A single methionine stood out on the target, a bacterial hydrogenase maturation protease: side chains from two helices of the starting design, an 84-residue minibinder, converged on it. All structures and effects on binding described here came from computation, not experiment.

Target sequence: MTLALKTLVVGLGNPILTDDGVGIHVVRALAVRCRRDDVTFAEASLGGLRLLDLIAGYERVVLVDAIQTRDGKPGDVHRLHPNDLRASLHSGSTHDLSLPGALALGRGMGMKLPDDEAITIIAIEVEDVLTFGEDCTPAVAAAIPRAVEAVLAELGMGRA

Starting binder sequence: SAREKMLNLMRRLYRVFKEHTKDNPAAKQIVADLKKAIDEREEAIKNGASDAEIERIKRRFLSLLQQFAGDPELLEKLVAVASQ

A model of the two together, with the target as the first chain:
């Protein structure tokens, strides 16, 4: 019998800042559809080193977060690992990309953290993270089902 | 020992933080608190404190570093030290 990996799925962001809540919306939709003992769903507005305390002790982590890249189209869904964000630090990304640095520092300080391959980021391109609102913009809202399917695929559940 | 290696790493991280922020008044209290955490961890080890207590002090030290996580140059310097 194969035991499933202890998994954390975290929706990151602020649910009252329009598209900045997209990760939260995805996780909420997942939590209604997925009931597995090996999967924990969480919502957080944490980043950097504080995020490390949340993910420590899990074997697999899926982060769902908003991203704004120079060439990205709102609603695009990317599958990334933390080391992929390291390359974007030099491309002019507007997001705080401290996660690879935080992981390296936490590992150097002896924290038991998942390897880079065990941390997946489902990143959704967004356009409005400053307007107060609980609903995403139309292009980003249309991405939520696709992001849900991307997370389900990571969990080995890739069907609608 | 692993505890001595970690204590030395914390001291190196502290020195980098202190030097990088030496002209920044907003960092003065954080620098003091980082040193206090190092001293507390050293004393806890000497007094035979539990692994949980010693680990908690390290976690507090990391949390203090986090307060300047928005400074990418500092973060790079800290990562370089920690990635030995």
């Amino acid at each position: 019998m194969t035991l499933a990996l202890k998994t954390l799925v975290v929706g990151l962001g602020n649910p009252i800042l329009t598209d900045d809540g997209v990760g939260i919306h995805v996780v909420r939709a997942l939590a209604v559809r997925c009931r597995r003992d090996d999967v924990t769903f969480a919502e957080a507005s944490l980043g950097g080193l504080r995020l490390l305390d949340l993910i420590a002790g899990y074997e697999r982590v899926v982060l769902v977060d908003a991203i704004q890249t120079r060439d990205g189209k709102p609603g695009d869904v990317h599958r990334l690992h933390p080391n992929d964000l390291r390359a974007s630090l030099h491309s002019g990304s507007t997001h705080d990309l401290s996660l690879p640095g935080a992981l390296a520092l936490g590992r150097g300080m002896g924290m038991k953290l998942p390897d880079d391959e065990a941390i997946t980021i489902i990143a959704i391109e967004v356009e409005d993270v400053l307007t107060f609102g609980e609903d995403c913009t139309p292009a980003v809202a249309a991405a939520i089902p696709r992001a849900v399917e991307a997370v389900l695929a990571e969990l080995g559940m890739g069907r609608a | 020992s692993a505890r001595e290696k970690m204590l030395n790493l914390m001291r190196r991280l502290y020195r980098v933080f202190k030097e990088h922020t030496k002209d920044n008044p907003a960092a003065k209290q954080i620098v003091a608190d980082l040193k206090k955490a190092i001293d507390e961890r050293e004393e806890a080890i000497k007094n035979g404190a539990s692994d949980a207590e010693i680990e908690r002090i390290k976690r507090r030290f990391l949390s203090l570093l986090q307060q300047f996580a928005g400074d990418p140059e500092l973060l790079e310097k800290l990562v370089a030290v920690a990635s030995q």

That methionine, Met109, was surrounded by the binder's Met6, Leu9 and Leu13 from helix 1 and Lys58, Phe61 and Leu62 from helix 3. Helix 3 also reached target Leu49, Arg50, Asp53 and Met111, while helix 4 lay along target Ser98, Gly101 and Leu105. Each step introduced mutations into the baseline, the best binder up to that point.

In step 1, tyrosine in place of Lys58 and asparagine in place of Phe61 were expected to weaken binding greatly. Both original helix 3 residues had packed against target Met109, and the lysine had also hydrogen-bonded to its backbone. The variant had no reliable pose. A small polar amide probably replaced an aromatic ring poorly beside methionine, although the two effects could not be separated.

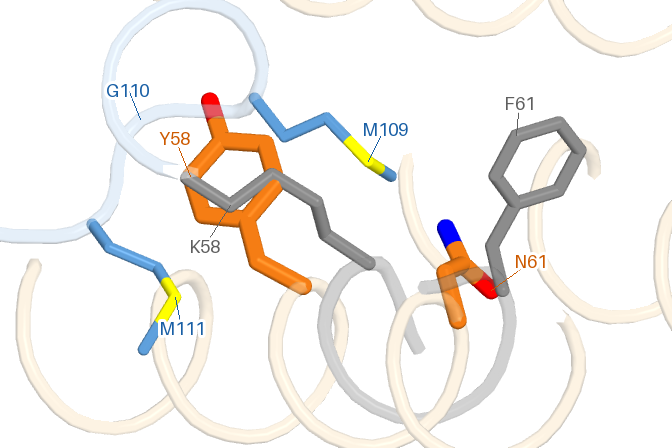
Tyrosine in place of Lys58 and asparagine in place of Phe61 near target Met109, Gly110 and Met111, with old side chains gray, new ones orange and target residues blue. Only one of the repeated predictions is pictured each time, with dashes for its possible hydrogen bonds; the description keeps to bonds found in a majority of the models.

In step 2, with leucine in place of Met6 and tyrosine in place of Leu75, the binder's predicted hold loosened. Met6 had touched target Met109, and Leu75 had rested on target Ser98 and Gly101. Glycine lets a neighboring helix approach closely, perhaps too closely for tyrosine, but the variant's placement was too uncertain to tell.

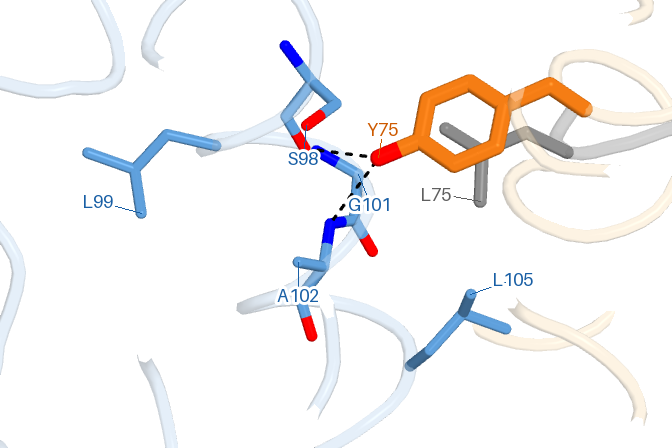
Tyrosine in place of Leu75, near target Ser98, Gly101 and Leu105.

Step 3 put serine in place of Val79 and leucine in place of Ala82, and computed affinity diminished versus the baseline. These helix 4 residues had covered target Gly101 and Leu105, respectively. No dependable pose emerged; a hydroxyl on a nonpolar surface and extra bulk in a close fit were both plausible costs.

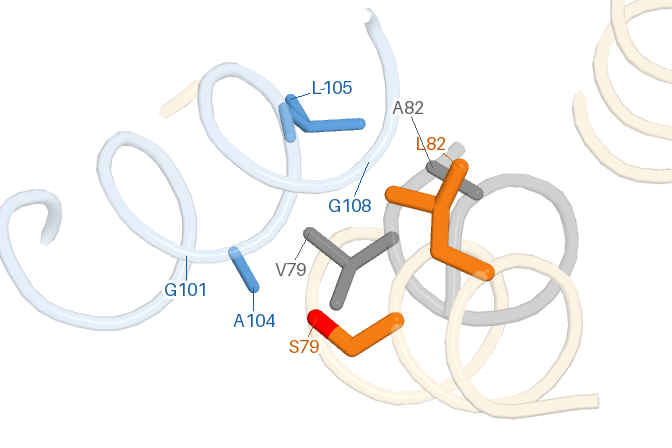
Serine in place of Val79 and leucine in place of Ala82, along target Gly101, Ala104, Leu105 and Gly108.

The step 4 variant, with isoleucine in place of Phe61 and asparagine in place of Ala82, was set against the baseline, and its modelled binding was far inferior. The original residues had made nonpolar contacts with target Met109 and Leu105, respectively. The new contacts could not be assigned, but isoleucine lacks the broad face of a ring, and asparagine is costly to bury without a hydrogen-bond partner.

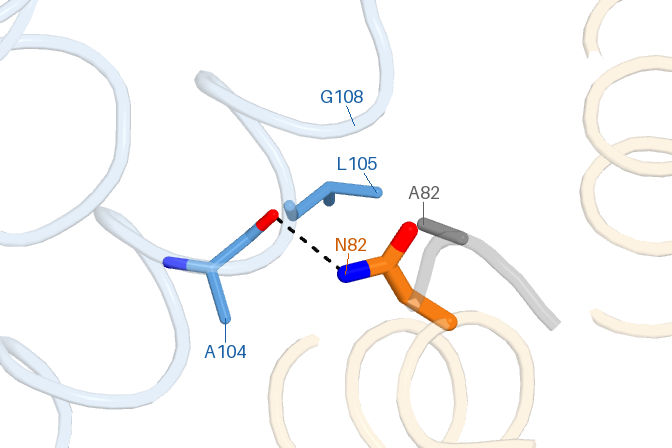
Asparagine in place of Ala82, near target Ala104, Leu105 and Gly108.

In step 5, tyrosine in place of Lys58, lysine in place of Arg59 and arginine in place of Ser83 were expected to weaken binding sharply. Lys58 had engaged target Met109 and Arg59 had formed a salt bridge with target Asp53, whereas Ser83 had no lasting partner. The variant could not be placed with confidence. Retaining a positive charge at position 59 was evidently not enough to sustain this combination.

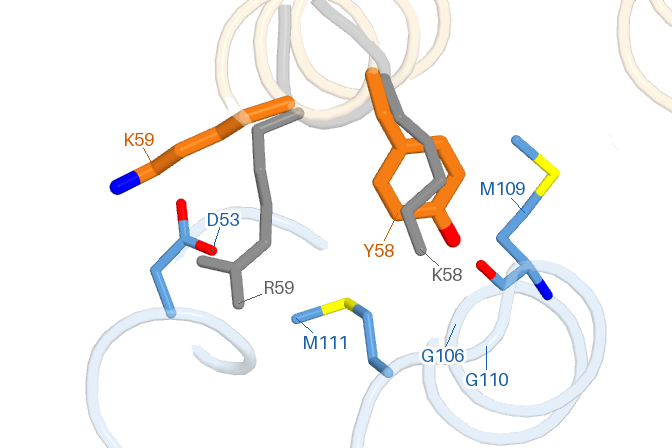
Tyrosine in place of Lys58 and lysine in place of Arg59, overlaid on the earlier pose near target Asp53 and Met109.

With glutamate in place of Arg59 and leucine in place of Val79 in step 6, the predicted hold loosened greatly. The arginine had paired with target Asp53, and the valine had sat against target Gly101. Without a trustworthy pose, the likely explanations were repulsion between two carboxylates, crowding of the target helix by the longer leucine, or both. The starting design remained the baseline.

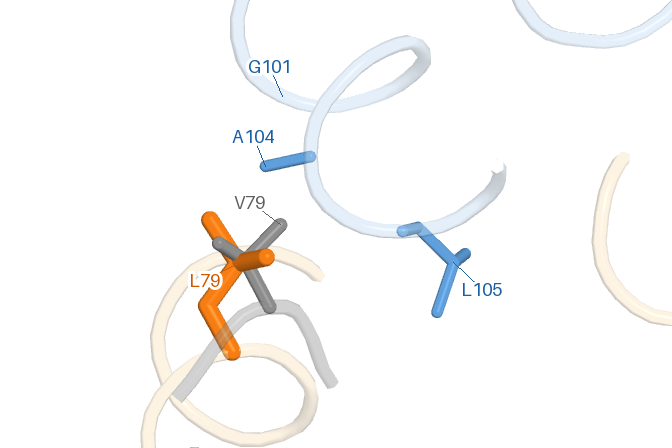
Leucine in place of Val79, overlaid on the earlier pose near target Gly101, Ala104 and Leu105.

Step 7 put leucine in place of Pro72 and aspartate in place of Glu76, and computed affinity improved over the baseline. Neither original helix 4 residue had touched the target consistently. Leu72 now packed against target Leu97 and Ser98, while Asp76 still had no regular partner. The extended hydrophobic contact made leucine the likelier contributor, though it was not tested alone. Both mutations were carried forward.

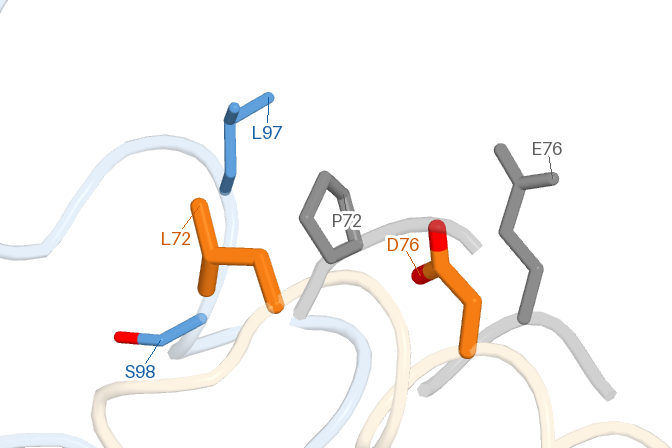
Leucine in place of Pro72 and aspartate in place of Glu76, with target Leu97 and Ser98.

The step 8 variant, with glutamate in place of Arg59, tryptophan in place of Leu78 and serine in place of Ala82, was far inferior to the new baseline in modelled binding. Arg59 had paired with target Asp53, Leu78 had leaned on target Leu105, and Ala82 had grazed target Leu105 and Gly108. The pose was unresolved. Charge reversal was again suspect, as was fitting a large indole into a leucine's space.

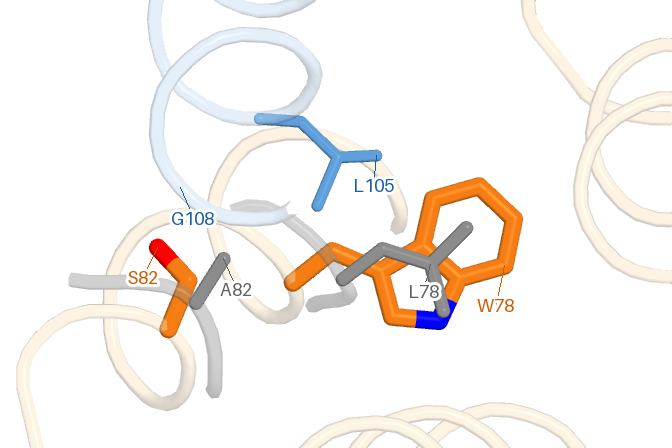
Tryptophan in place of Leu78 and serine in place of Ala82, near target Leu105 and Gly108.

In step 9, glutamine in place of Met10 and alanine in place of Leu72 were expected to weaken binding severely. Met10, on helix 1, had only brushed target Met109, while Leu72 had covered target Leu97 and Ser98. No reliable arrangement was found. Alanine was probably too short for that patch, and a polar glutamine near the methionine may have added to the loss.

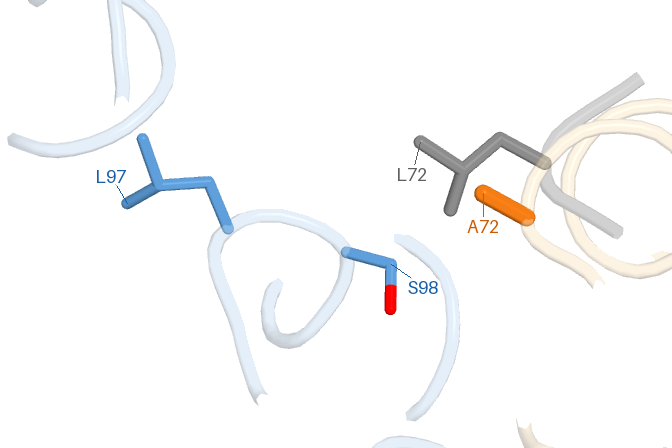
Alanine in place of Leu72, opposite target Leu97 and Ser98.

With phenylalanine in place of Leu78 and leucine in place of Val79 in step 10, the predicted hold became much looser. Both original residues had met target Leu105, and Val79 had also fitted against target Gly101 and Ala104. The replacements were just as nonpolar but larger, which suggested a problem of shape, although the pose was too doubtful to confirm it.

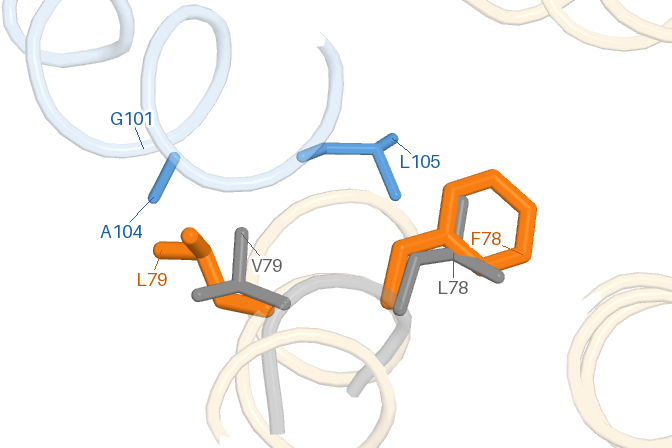
Phenylalanine in place of Leu78 and leucine in place of Val79, near target Gly101, Ala104 and Leu105.

Step 11 put phenylalanine in place of Leu13 and glycine in place of Ala82, and computed affinity fell far below the baseline. Phe13 still met target Met109, but Gly82 lost the light contact with target Leu105 and Gly108. Helix 3 gained contacts, including a hydrogen bond from Gln66 to the backbone of target Ala102, yet Gln66 left target Leu49, and Leu72 left target Leu97 and Ser98. The binder appeared to have shifted at the expense of helix 4.

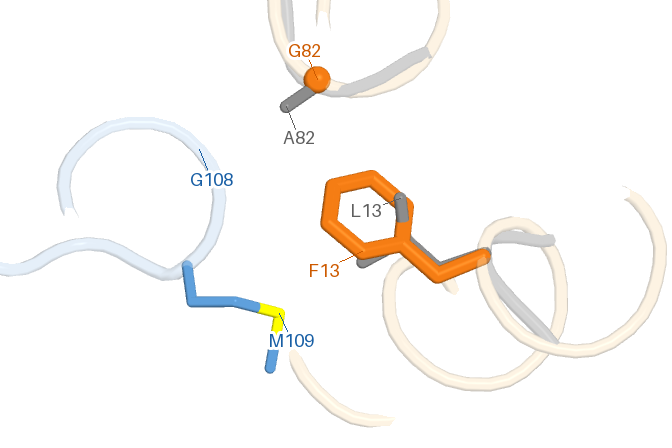
Phenylalanine in place of Leu13 and glycine in place of Ala82 near target Gly108 and Met109, with the old binder overlaid on the new pose.

The step 12 variant, with valine in place of Leu72 and serine in place of Leu75, was compared with the baseline, and its modelled binding was far inferior. Between them, the two helix 4 leucines had covered target Leu97, Ser98 and Gly101. Neither replacement kept a steady contact. Since valine is also hydrophobic, position 72 seemed to need reach as well as nonpolar character.

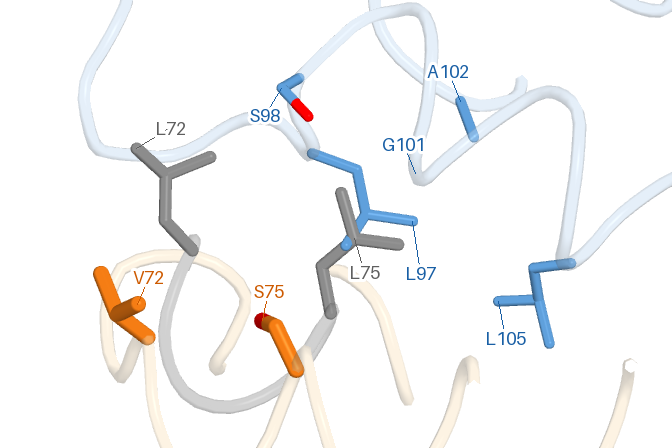
Valine in place of Leu72 and serine in place of Leu75, near target Leu97, Ser98 and Gly101.

In step 13, tryptophan in place of Phe61 and alanine in place of Leu75 were expected to weaken binding greatly. Trp61 preserved the contact with target Met109, but Ala75 gave up target Ser98 and Gly101 and merely skimmed Leu97. Binder Leu72 also parted from target Ser98, and binder Leu78 from target Leu105. Either the missing leucine or the larger ring could have unseated helix 4.

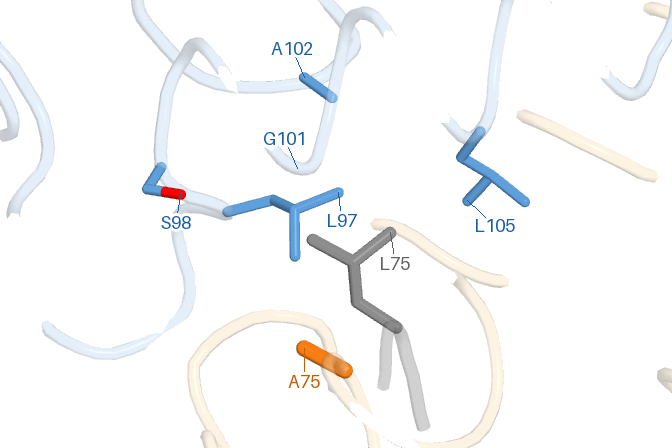
Alanine in place of Leu75, near target Leu97, Ser98, Gly101 and Leu105.

In step 14, with histidine in place of Lys58, leucine in place of Ala69 and alanine in place of Leu72, the predicted hold loosened sharply. His58 kept both the packing and the backbone hydrogen bond with target Met109. In the loop before helix 4, Leu69 settled against target Leu49, which alanine had only grazed. Ala72, however, lost target Leu97 and Ser98, the most visible cost and one consistent with steps 9 and 12.

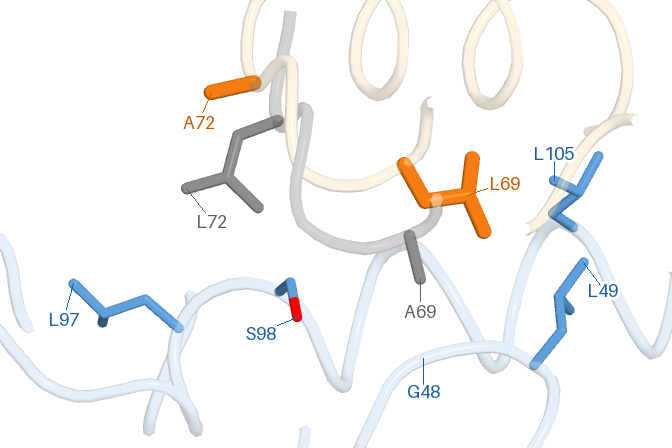
Leucine in place of Ala69 and alanine in place of Leu72, with target Gly48, Leu49, Leu97 and Ser98.

Step 15 put arginine in place of Leu62 and leucine in place of Gln66, both on helix 3, and computed affinity rose above the baseline. Arg62 maintained the contacts with target Met109 and Met111, presumably through its aliphatic stem. Position 66 exchanged target Leu49 and Arg50 for Ala102 and Leu105, and binder Leu65 also came against Leu105. Better nonpolar coverage of the target helix probably explained the gain. Both mutations entered the baseline.

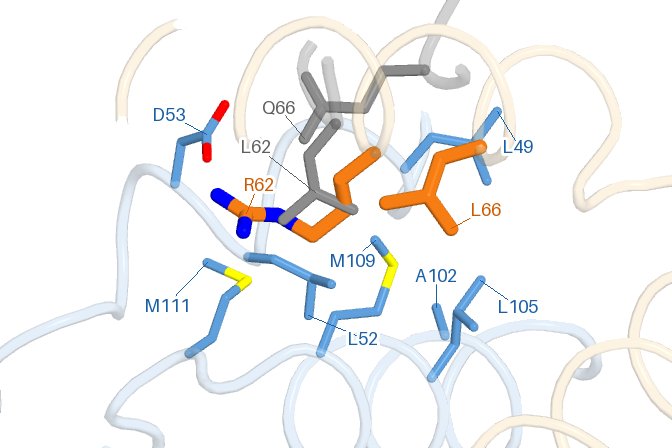
Arginine in place of Leu62 and leucine in place of Gln66, among target Leu49, Ala102, Leu105, Met109 and Met111.

The step 16 variant, with leucine in place of Arg62, glutamate in place of Ala69 and glutamine in place of Ser83, was set against that baseline, and its modelled binding was superior. The restored Leu62 reached target Leu49 and Leu105 as well as both methionines. Where Ala69 had scarcely met target Ser98, Glu69 packed against it and hydrogen-bonded to the backbone of target Gly48. Gln83 only brushed target Ala104. Binder Ser63 and Leu66 both gained target Leu49, and Leu66 also gained Gly48. Credit could not be apportioned, and all three mutations were kept.

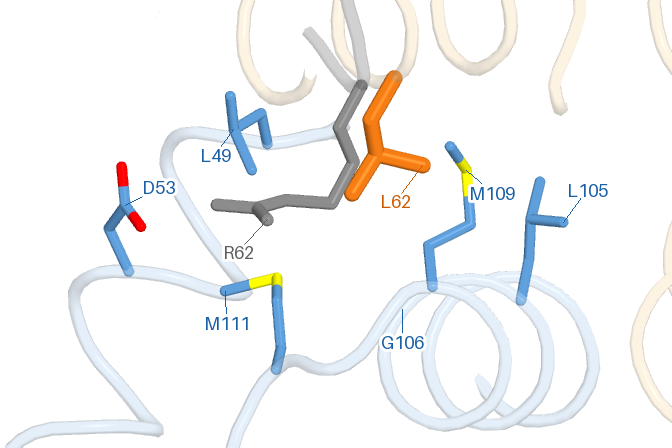
Leucine in place of Arg62, among target Leu49, Leu105, Met109 and Met111.

In step 17, tyrosine in place of Leu66 and phenylalanine in place of Asp76 were expected to weaken binding severely. Leu66 had touched target Gly48, Leu49 and Ala102; tyrosine lost Gly48 but added Leu52, Leu105 and hydrogen bonds to the backbone of Ala102 and Gly106. Asp76 had by now formed a salt bridge with target Arg86, which Phe76 traded for contact with Gly101. Binder Leu9 gained target Met109, while binder Ser63 lost target Leu49. The lost charge pair, or the strain of accommodating two rings, may have outweighed the added contacts.

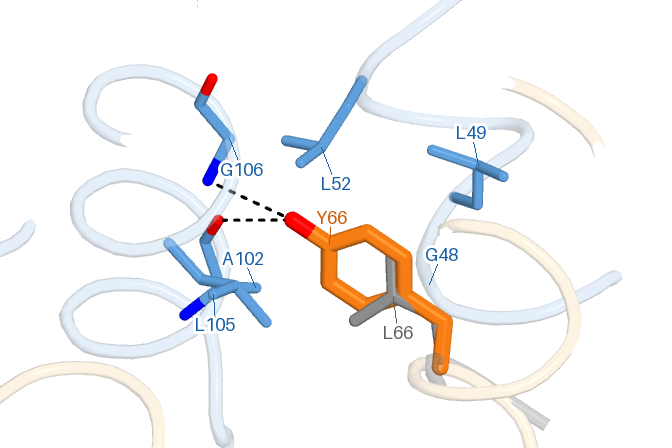
Tyrosine in place of Leu66, among target Gly48, Leu49, Leu52, Ala102, Leu105 and Gly106.

With leucine in place of Ser63 and valine in place of Glu69 in step 18, the predicted hold loosened greatly. Ser63, on helix 3, had fitted against target Leu49, whereas the larger leucine only grazed Leu49 and Arg50. Val69 kept target Ser98, but its nonpolar side chain could not hydrogen-bond to Gly48. Binder Leu62 also lost target Leu49, and binder Leu66 lost target Gly48, suggesting that this edge of the interface had opened.

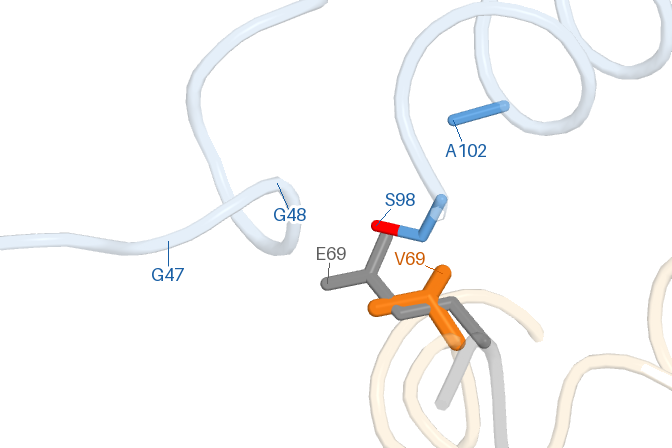
Valine in place of Glu69, near target Gly47, Gly48, Ser98 and Ala102.

The best design overall came from step 16, and its predicted binding was far better than that of the start, with a confidently modelled interface. It differed from the start by Leu66, Glu69, Leu72, Asp76 and Gln83.

Final binder sequence: SAREKMLNLMRRLYRVFKEHTKDNPAAKQIVADLKKAIDEREEAIKNGASDAEIERIKRRFLSLLLQFEGDLELLDKLVAVAQQ

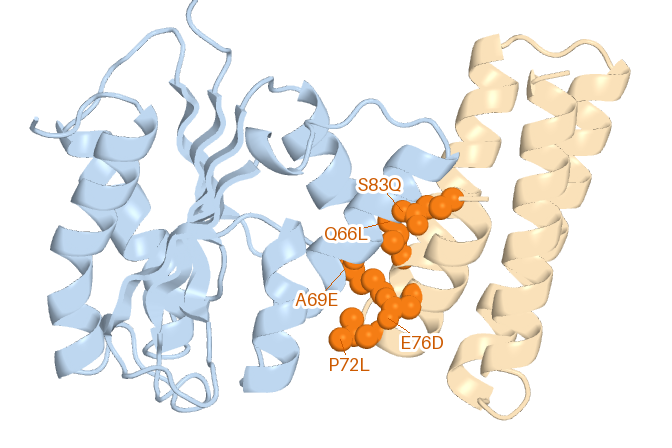
The final complex, with the target pale blue, the binder pale orange and side chains that differ from the start as orange spheres.

Taken together, the predictions favored a nonpolar enclosure for target Met109, built from binder Met6, Leu13, Phe61 and Leu62, with Lys58 hydrogen-bonding to the methionine's backbone. Along the target helix from Leu97 to Gly108, they favored closely fitted aliphatic side chains: leucines at binder positions 65, 66, 72, 75 and 78, valine at 79 and alanine at 82. At the edges they favored a small Ser63 against target Leu49 and matched polar partners, namely Arg59 for target Asp53, Glu69 for the backbone of target Gly48, and Asp76 for target Arg86.

Because mutations always came in groups, the individual preferences remained inferences. The changes to avoid appeared to be a negative charge at binder position 59, shorter side chains at 72 or 75, added bulk at 75, 78 or 79, replacement of Phe61 or Ala82, and hydrophobic substitutes for the paired acidic residues at 69 and 76.